User: The target is a calponin-homology domain-containing protein from Bilateria.

Target sequence: MEVNKTVLCESLIIWLQTFNTTAACKNAQDLTTGVAMAQALHQIDPTWFSESWQSRIKEDVGDNWRLKMNNLKKVLQMMVDYYNEVLAQQISDFPLPDLVQLAEHSDPVELGRLLQLILGCAVKCERKQEYVQIIMTLEESVQHVVMTAIQELMSREMMAQFGVEPLGDVELQLKKALEEMTELMAQKEELAQRCQELDIQIEL

Starting binder: SDEEEREAISRFFEIAFGLLDALAEHAEREDDLERMERIADLMDQAHRLYIRAFGDDYTLPFLLFRNRKKEFLRAIEERRQ

A model of the two together, with the target as the first chain:
């Protein structure tokens, strides 16, 4: 369990390094200031994570964990508001990070939770195609961890909509929907074939 | 229009992939191999249908689905051992 959470944090740091931040982001301790994460969020959606908002993130906090925590609170709050107001995605069941543990101890588990939320912003924002393509450039083992983290966020939303008891009905409904789509595609292909045959006759 | 049709088909697969993930997670949690195998068959059907509709046009929902399908098939194989 702890090793998997450490691997998640390490992989998400590698992903964050694909942003051209001026703040250091080599390891978990670098990120505890919140500055690199704020820079990445500004690149993800500069209309929401504006320069005005970014200016409220104090860049010179040294080793003062309370100043780090204040920065991290601003980052987390702006992200939570982004999910609710822009992405219209419910994240109430996703465990929010313990910012005291992160700011004071550079806890990789809590950092991983925060980075996962940033990842969710990147893949659902207006520029999402760019960020998905960047993820595909990562080493395969890192890409797998990153994609799994995205899936976890999306699965929590879907599970909230469907309870355990009605899943049997959902399976049957999905099977019927796939069969219907198969038939519609076959009909479309048949019509395309007929159009091609008619075009040949017109030319003759 | 062709763009409206393509968007509608894309939404269909987005929903289908999400439902398949939820069904797979539930079947795995219950350790129900027979249901897992039925869900894998639905994943194969959805996968083939997506390729028929979009070819090599890789979208995020499809990439997530492909990753999840790989994991799920491995989980089935491990339980057969």
């Amino acid at each position: 369990m702890e090793v998997n959470k450490t691997v998640l944090c390490e992989s998400l740091i590698i992903w964050l390094q694909t942003f051209n931040t001026t703040a250091a982001c080599k390891n978990a301790q670098d990120l505890t200031t919140g500055v690199a994460m704020a820079q990445a969020l500004h690149q993800i959606d500069p209309t929401w994570f504006s320069e005005s908002w970014q200016s409220r993130i104090k860049e010179d906090v040294g080793d003062n964990w309370r100043l780090k925590m204040n920065n991290l609170k601003k980052v987390l709050q702006m992200m939570v508001d982004y999910y609710n107001e822009v992405l219209a995605q419910q994240i109430s069941d996703f465990p929010l990070p313990d910012l005291v543990q992160l700011a004071e101890h550079s806890d990789p588990v809590e950092l991983g939770r925060l980075l996962q939320l940033i990842l969710g912003c990147a893949v659902k924002c207006e520029r999402k195609q760019e960020y998905v393509q960047i993820i595909m450039t990562l080493e395969e083992s890192v890409q797998h961890v990153v994609m799994t983290a995205i899936q976890e966020l999306m699965s929590r939303e879907m599970m909230a909509q469907f309870g355990v008891e009605p899943l049997g009905d959902v399976e049957l409904q999905l099977k019927k929907a796939l069969e219907e789509m198969t038939e519609l595609m076959a009909q479309k292909e048949e019509l395309a074939q007929r159009c091609q045959e008619l075009d040949i006759q017109i030319e003759l | 229009s062709d763009e409206e049709e393509r968007e509608a088909i894309s939404r269909f697969f987005e929903i289908a992939f999400g439902l398949l993930d939820a069904l797979a997670e539930h079947a795995e949690r219950e350790d129900d191999l027979e249901r897992m195998e039925r869900i894998a068959d639905l994943m194969d059907q959805a996968h083939r249908l997506y390729i028929r509709a979009f070819g090599d046009d890789y979208t995020l929902p499809f990439l997530l689905f492909r990753n999840r399908k790989k994991e799920f098939l491995r989980a089935i194989e491990e339980r057969r051992q």

Where is the site?

Expert: The binder's three helices meet a mostly helical surface between target V123 and E189. All structures and effects here are computed, and none is confirmed by experiment.

User: What about L to Q at position 19 with L to S at position 20?

Expert: The pair ranks better and becomes the running best. In helix 1, both leucines lie against target L174, and L19 also meets V170. Q19 keeps V170, while S20 only grazes L174. Binder L42 now reaches L174 and R35 pairs with target E171, but neither substitution can be credited alone.

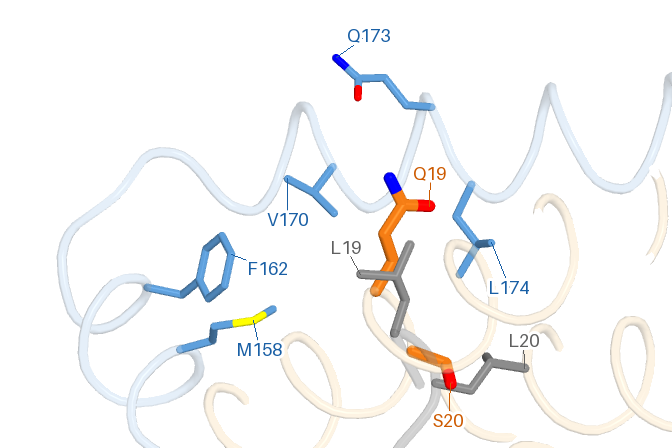
Positions 19 and 20 change to Q and S near target V170 and L174, with old side chains gray, new ones orange and target residues blue. Here and below, any dashes link polar atoms that lie close in one sampled model; some don't hold up in repeat predictions, and the text doesn't count them.

User: H to N at position 26 with T to S at position 59?

Expert: This trial is predicted to be harmless, leaving the running best unchanged. In helix 1, N26 rests on target L167 as histidine does. Loop residue 59 loses only a faint touch on target Q129.

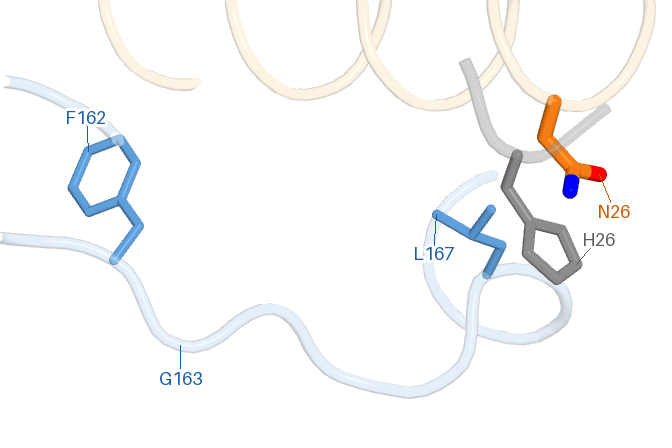
H to N at position 26, near target F162 and L167.

User: I to V at position 39?

Expert: It ranks about the same and is not kept. The shorter side chain in helix 2 loses contact with target E171, which seems dispensable here.

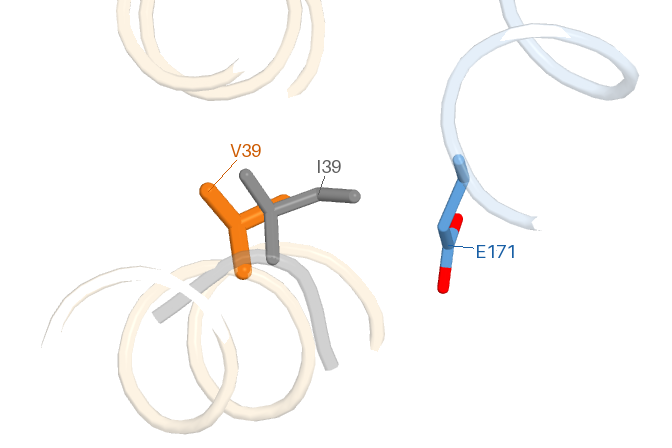
I to V at position 39, beside target E171.

User: E to L at position 71?

Expert: The substitution is computed to be neutral, so E71 stays. In helix 3, glutamate lies against target H144, whereas leucine just brushes T148. The charge appears to matter little.

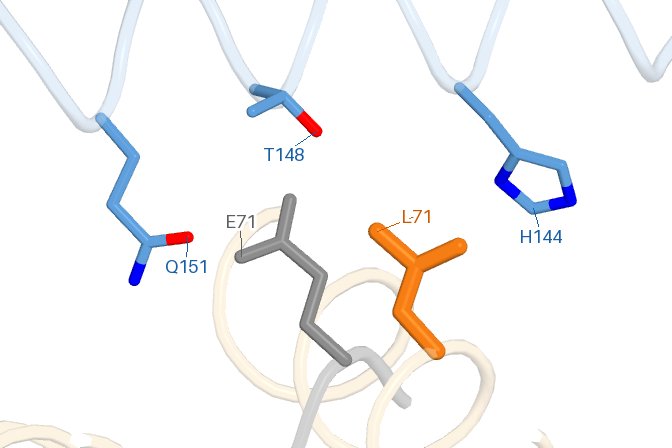
E to L at position 71, near target H144, T148 and Q151.

User: N to H at position 67?

Expert: It is predicted to be helpful and joins the running best. In helix 3, asparagine hydrogen-bonds to target H144, T148 and Q151 and touches M147. Histidine keeps the T148 bond and lays its ring against H144, M147 and T148. Broader packing may outweigh the lost bonds.

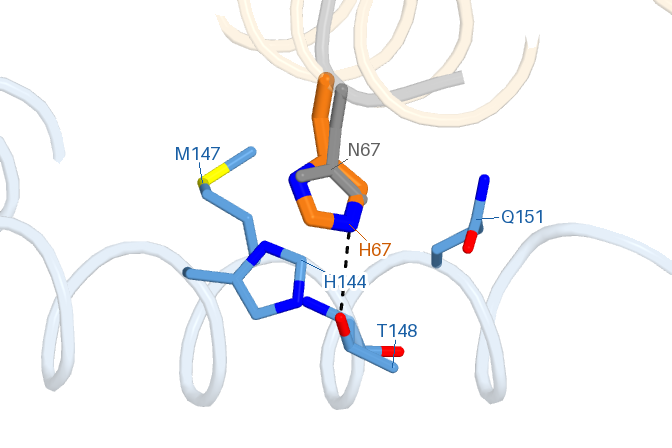
N to H at position 67, among target H144, M147, T148 and Q151.

User: L to M at position 42?

Expert: It ranks level with the running best, so leucine remains. Both side chains reach from helix 2 to target L174, K175 and L178, and methionine adds E171. Either seems to supply enough nonpolar surface.

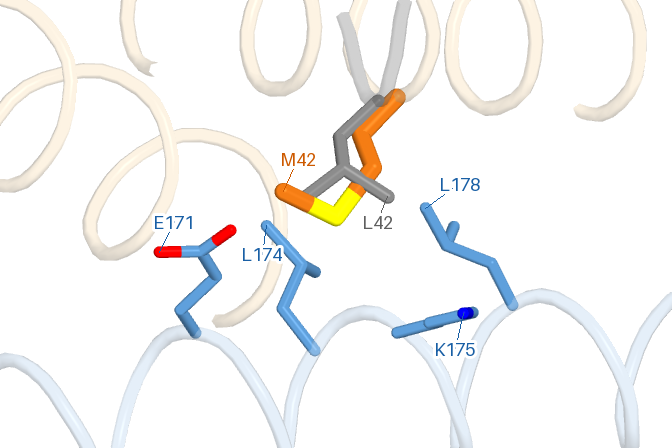
L to M at position 42, facing target E171, L174, K175 and L178.

User: L to I at position 23?

Expert: It ranks far worse and is dropped. From helix 1, leucine spans target L167, V170 and E171, but isoleucine holds only V170. Branching next to the backbone probably suits this patch poorly. The salt bridge from binder E5 to target K188 also disappears.

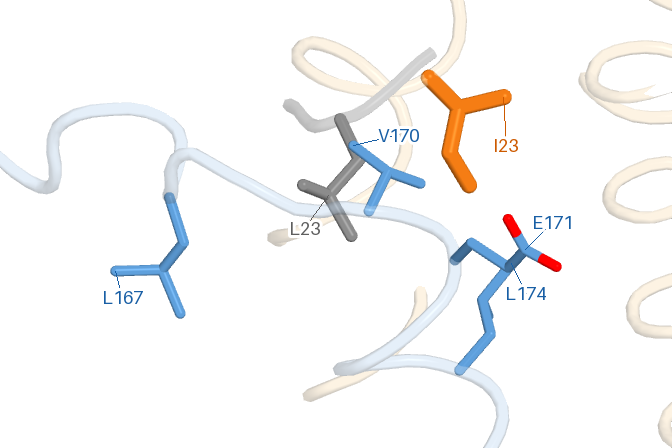
L to I at position 23, near target L167, V170 and E171.

User: E to L at position 5 with R to K at position 68?

Expert: Together they are computed to be unfavorable and are not kept. Early in helix 1, L5 trades the salt bridge with target K188 for packing on M181 and L184, though binder D2 takes up K188. Position 68, in helix 3, skims target Q151 either way. Binder L42 and A46 lose target L178, which may contribute, but the substitutions cannot be separated.

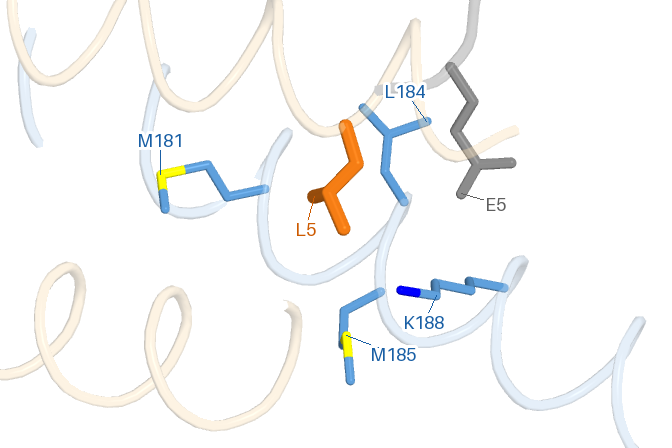
E to L at position 5, near target M181, L184 and K188, with the old binder laid onto the new pose.

User: L to Y at position 60 with H to I at position 67?

Expert: This helix 3 pair is predicted to be very harmful and is discarded. Y60 keeps leucine's contacts with target V123 and I150 and adds K124 and M154, but binder Y58 loses its backbone hydrogen bond to target Q129. I67 retains only M147, giving up H144 and the T148 bond. Either change could be costly.

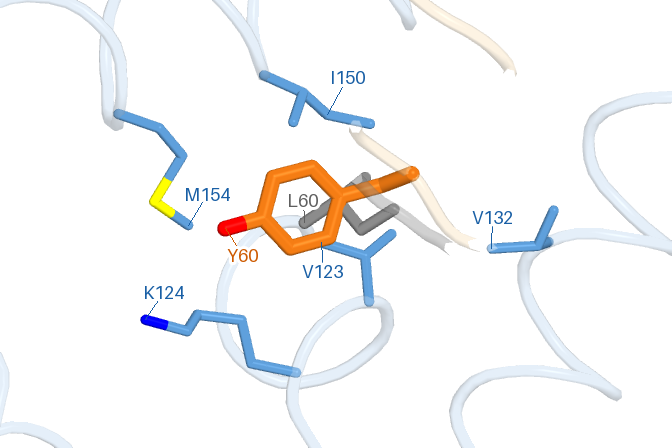
L to Y at position 60, among target V123, K124, I150 and M154.

User: L to F at position 60 alone?

Expert: It ranks worse, so L60 stays. Phenylalanine adds target V132 to V123 and I150, yet binder L63 loses V132. The Y58 bond to Q129 vanishes as it does with tyrosine, suggesting that a ring here displaces its neighbors.

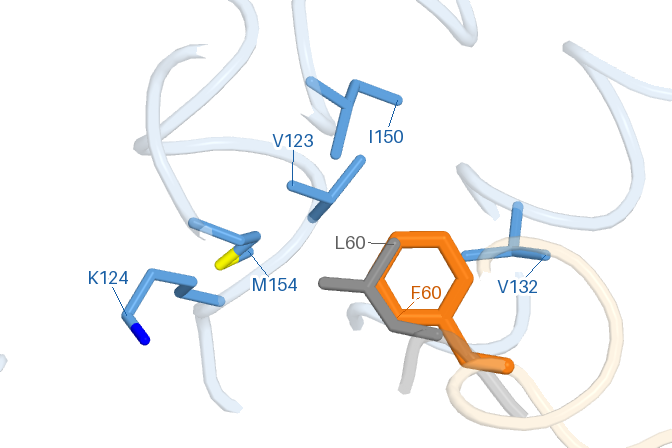
L to F at position 60, among target V123, V132 and I150.

User: D to E at position 21?

Expert: The effect is computed to be neutral, and it is not adopted. In helix 1, aspartate hardly reaches target M158, and glutamate finds no lasting partner. Neither acid appears to offer much.

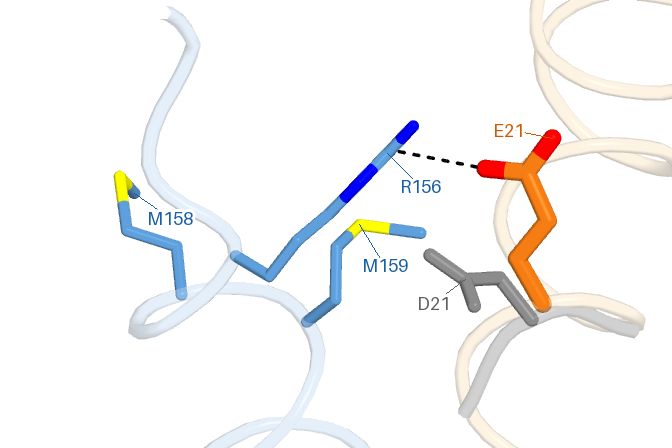
D to E at position 21, near target M158 and M159.

User: F to E at position 13 with A to G at position 16?

Expert: The pair ranks far lower and is dropped. Both sit in helix 1. Position 13 has no stable target contact before or after, and 16 loses only a light touch on target L174, so direct contacts explain little. The binder shifts, losing the E5 bridge to target K188. Replacing a large nonpolar residue and adding flexible glycine might unsettle its fold.

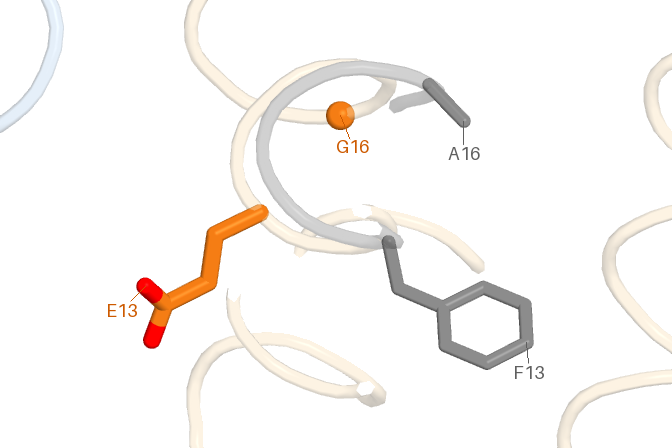
F to E at position 13 and A to G at position 16, with the old binder laid onto the new pose and no target residue close enough to draw.

User: I to R at position 15?

Expert: It is predicted to be harmless but is not kept. This helix 1 isoleucine only grazes target F162, and arginine makes no persistent contact, so little seems at stake.

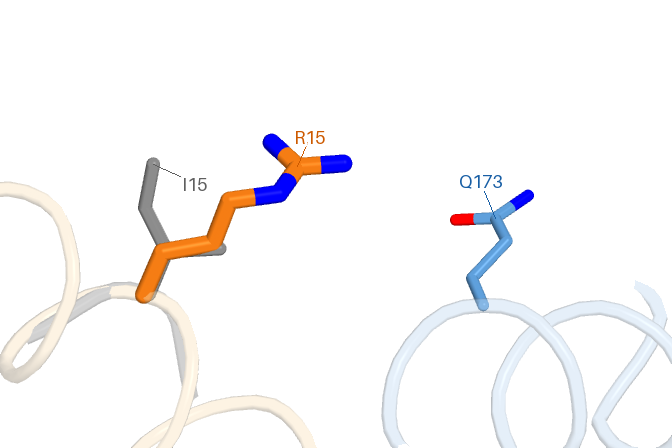
I to R at position 15, near target Q173.

User: D to Y at position 21?

Expert: It ranks far better and enters the running best. Where aspartate scarcely meets target M158, tyrosine packs against Q151, M158 and M159. Methionines accommodate aromatic rings well, so tyrosine probably covers nonpolar surface that both acids leave unused.

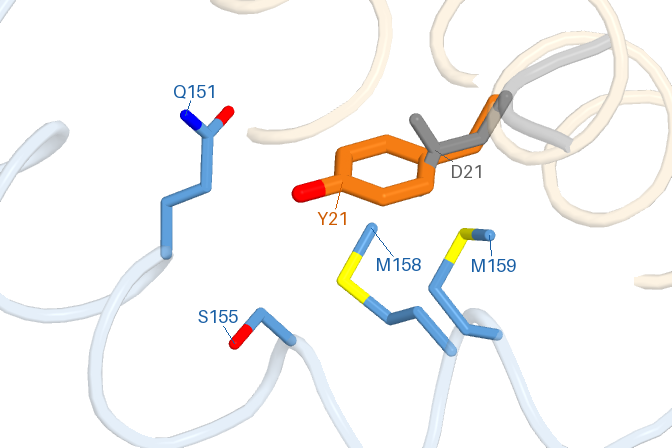
D to Y at position 21, beside target Q151, M158 and M159.

User: H to N at position 26 with R to E at position 52?

Expert: The pair ranks about the same, and the running best stands. N26 again holds target L167. In helix 2, E52 keeps arginine's packing on target M185 but loses the E189 salt bridge, apparently at little cost.

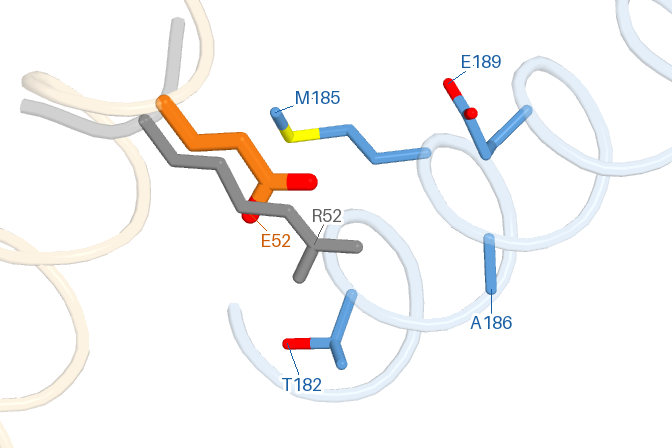
R to E at position 52, near target M185 and E189.

User: Which design is best overall?

Expert: The one carrying Q19, S20, Y21 and H67. It ranks far better than the start, and its interface is predicted with confidence.

Final binder: SDEEEREAISRFFEIAFGQSYALAEHAEREDDLERMERIADLMDQAHRLYIRAFGDDYTLPFLLFRHRKKEFLRAIEERRQ

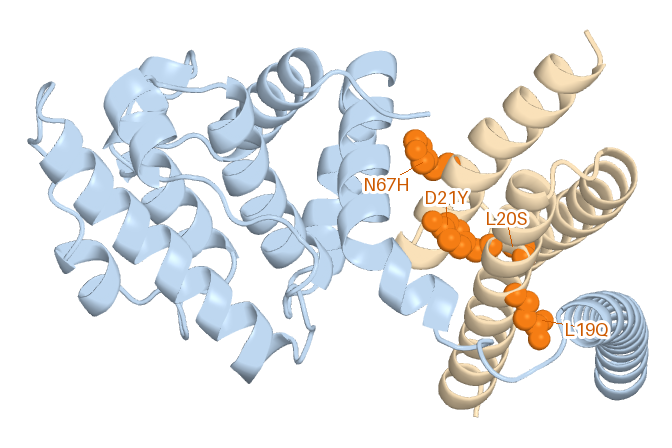
The final complex, with the target pale blue, the binder pale orange and side chains that differ from the start as orange spheres.

User: What does this target want from a binder?

Expert: The predictions favor an aromatic ring at binder position 21 against target M158 and M159, and histidine at 67 to pack on H144 and M147 while bonding to T148. They favor leucine at 23 on target L167 and V170, and at 60 by V123. Position 42 takes leucine or methionine, joining binder F12 and L49 along the nonpolar stretch from target L174 to M181. Polar Q19 and S20 are favored together, while 15, 26, 39, 52, 59 and 71 tolerate the substitutions tried.

They disfavor isoleucine at 23 and phenylalanine at 60, along with the combinations of Y60 with I67, L5 with K68, and E13 with G16.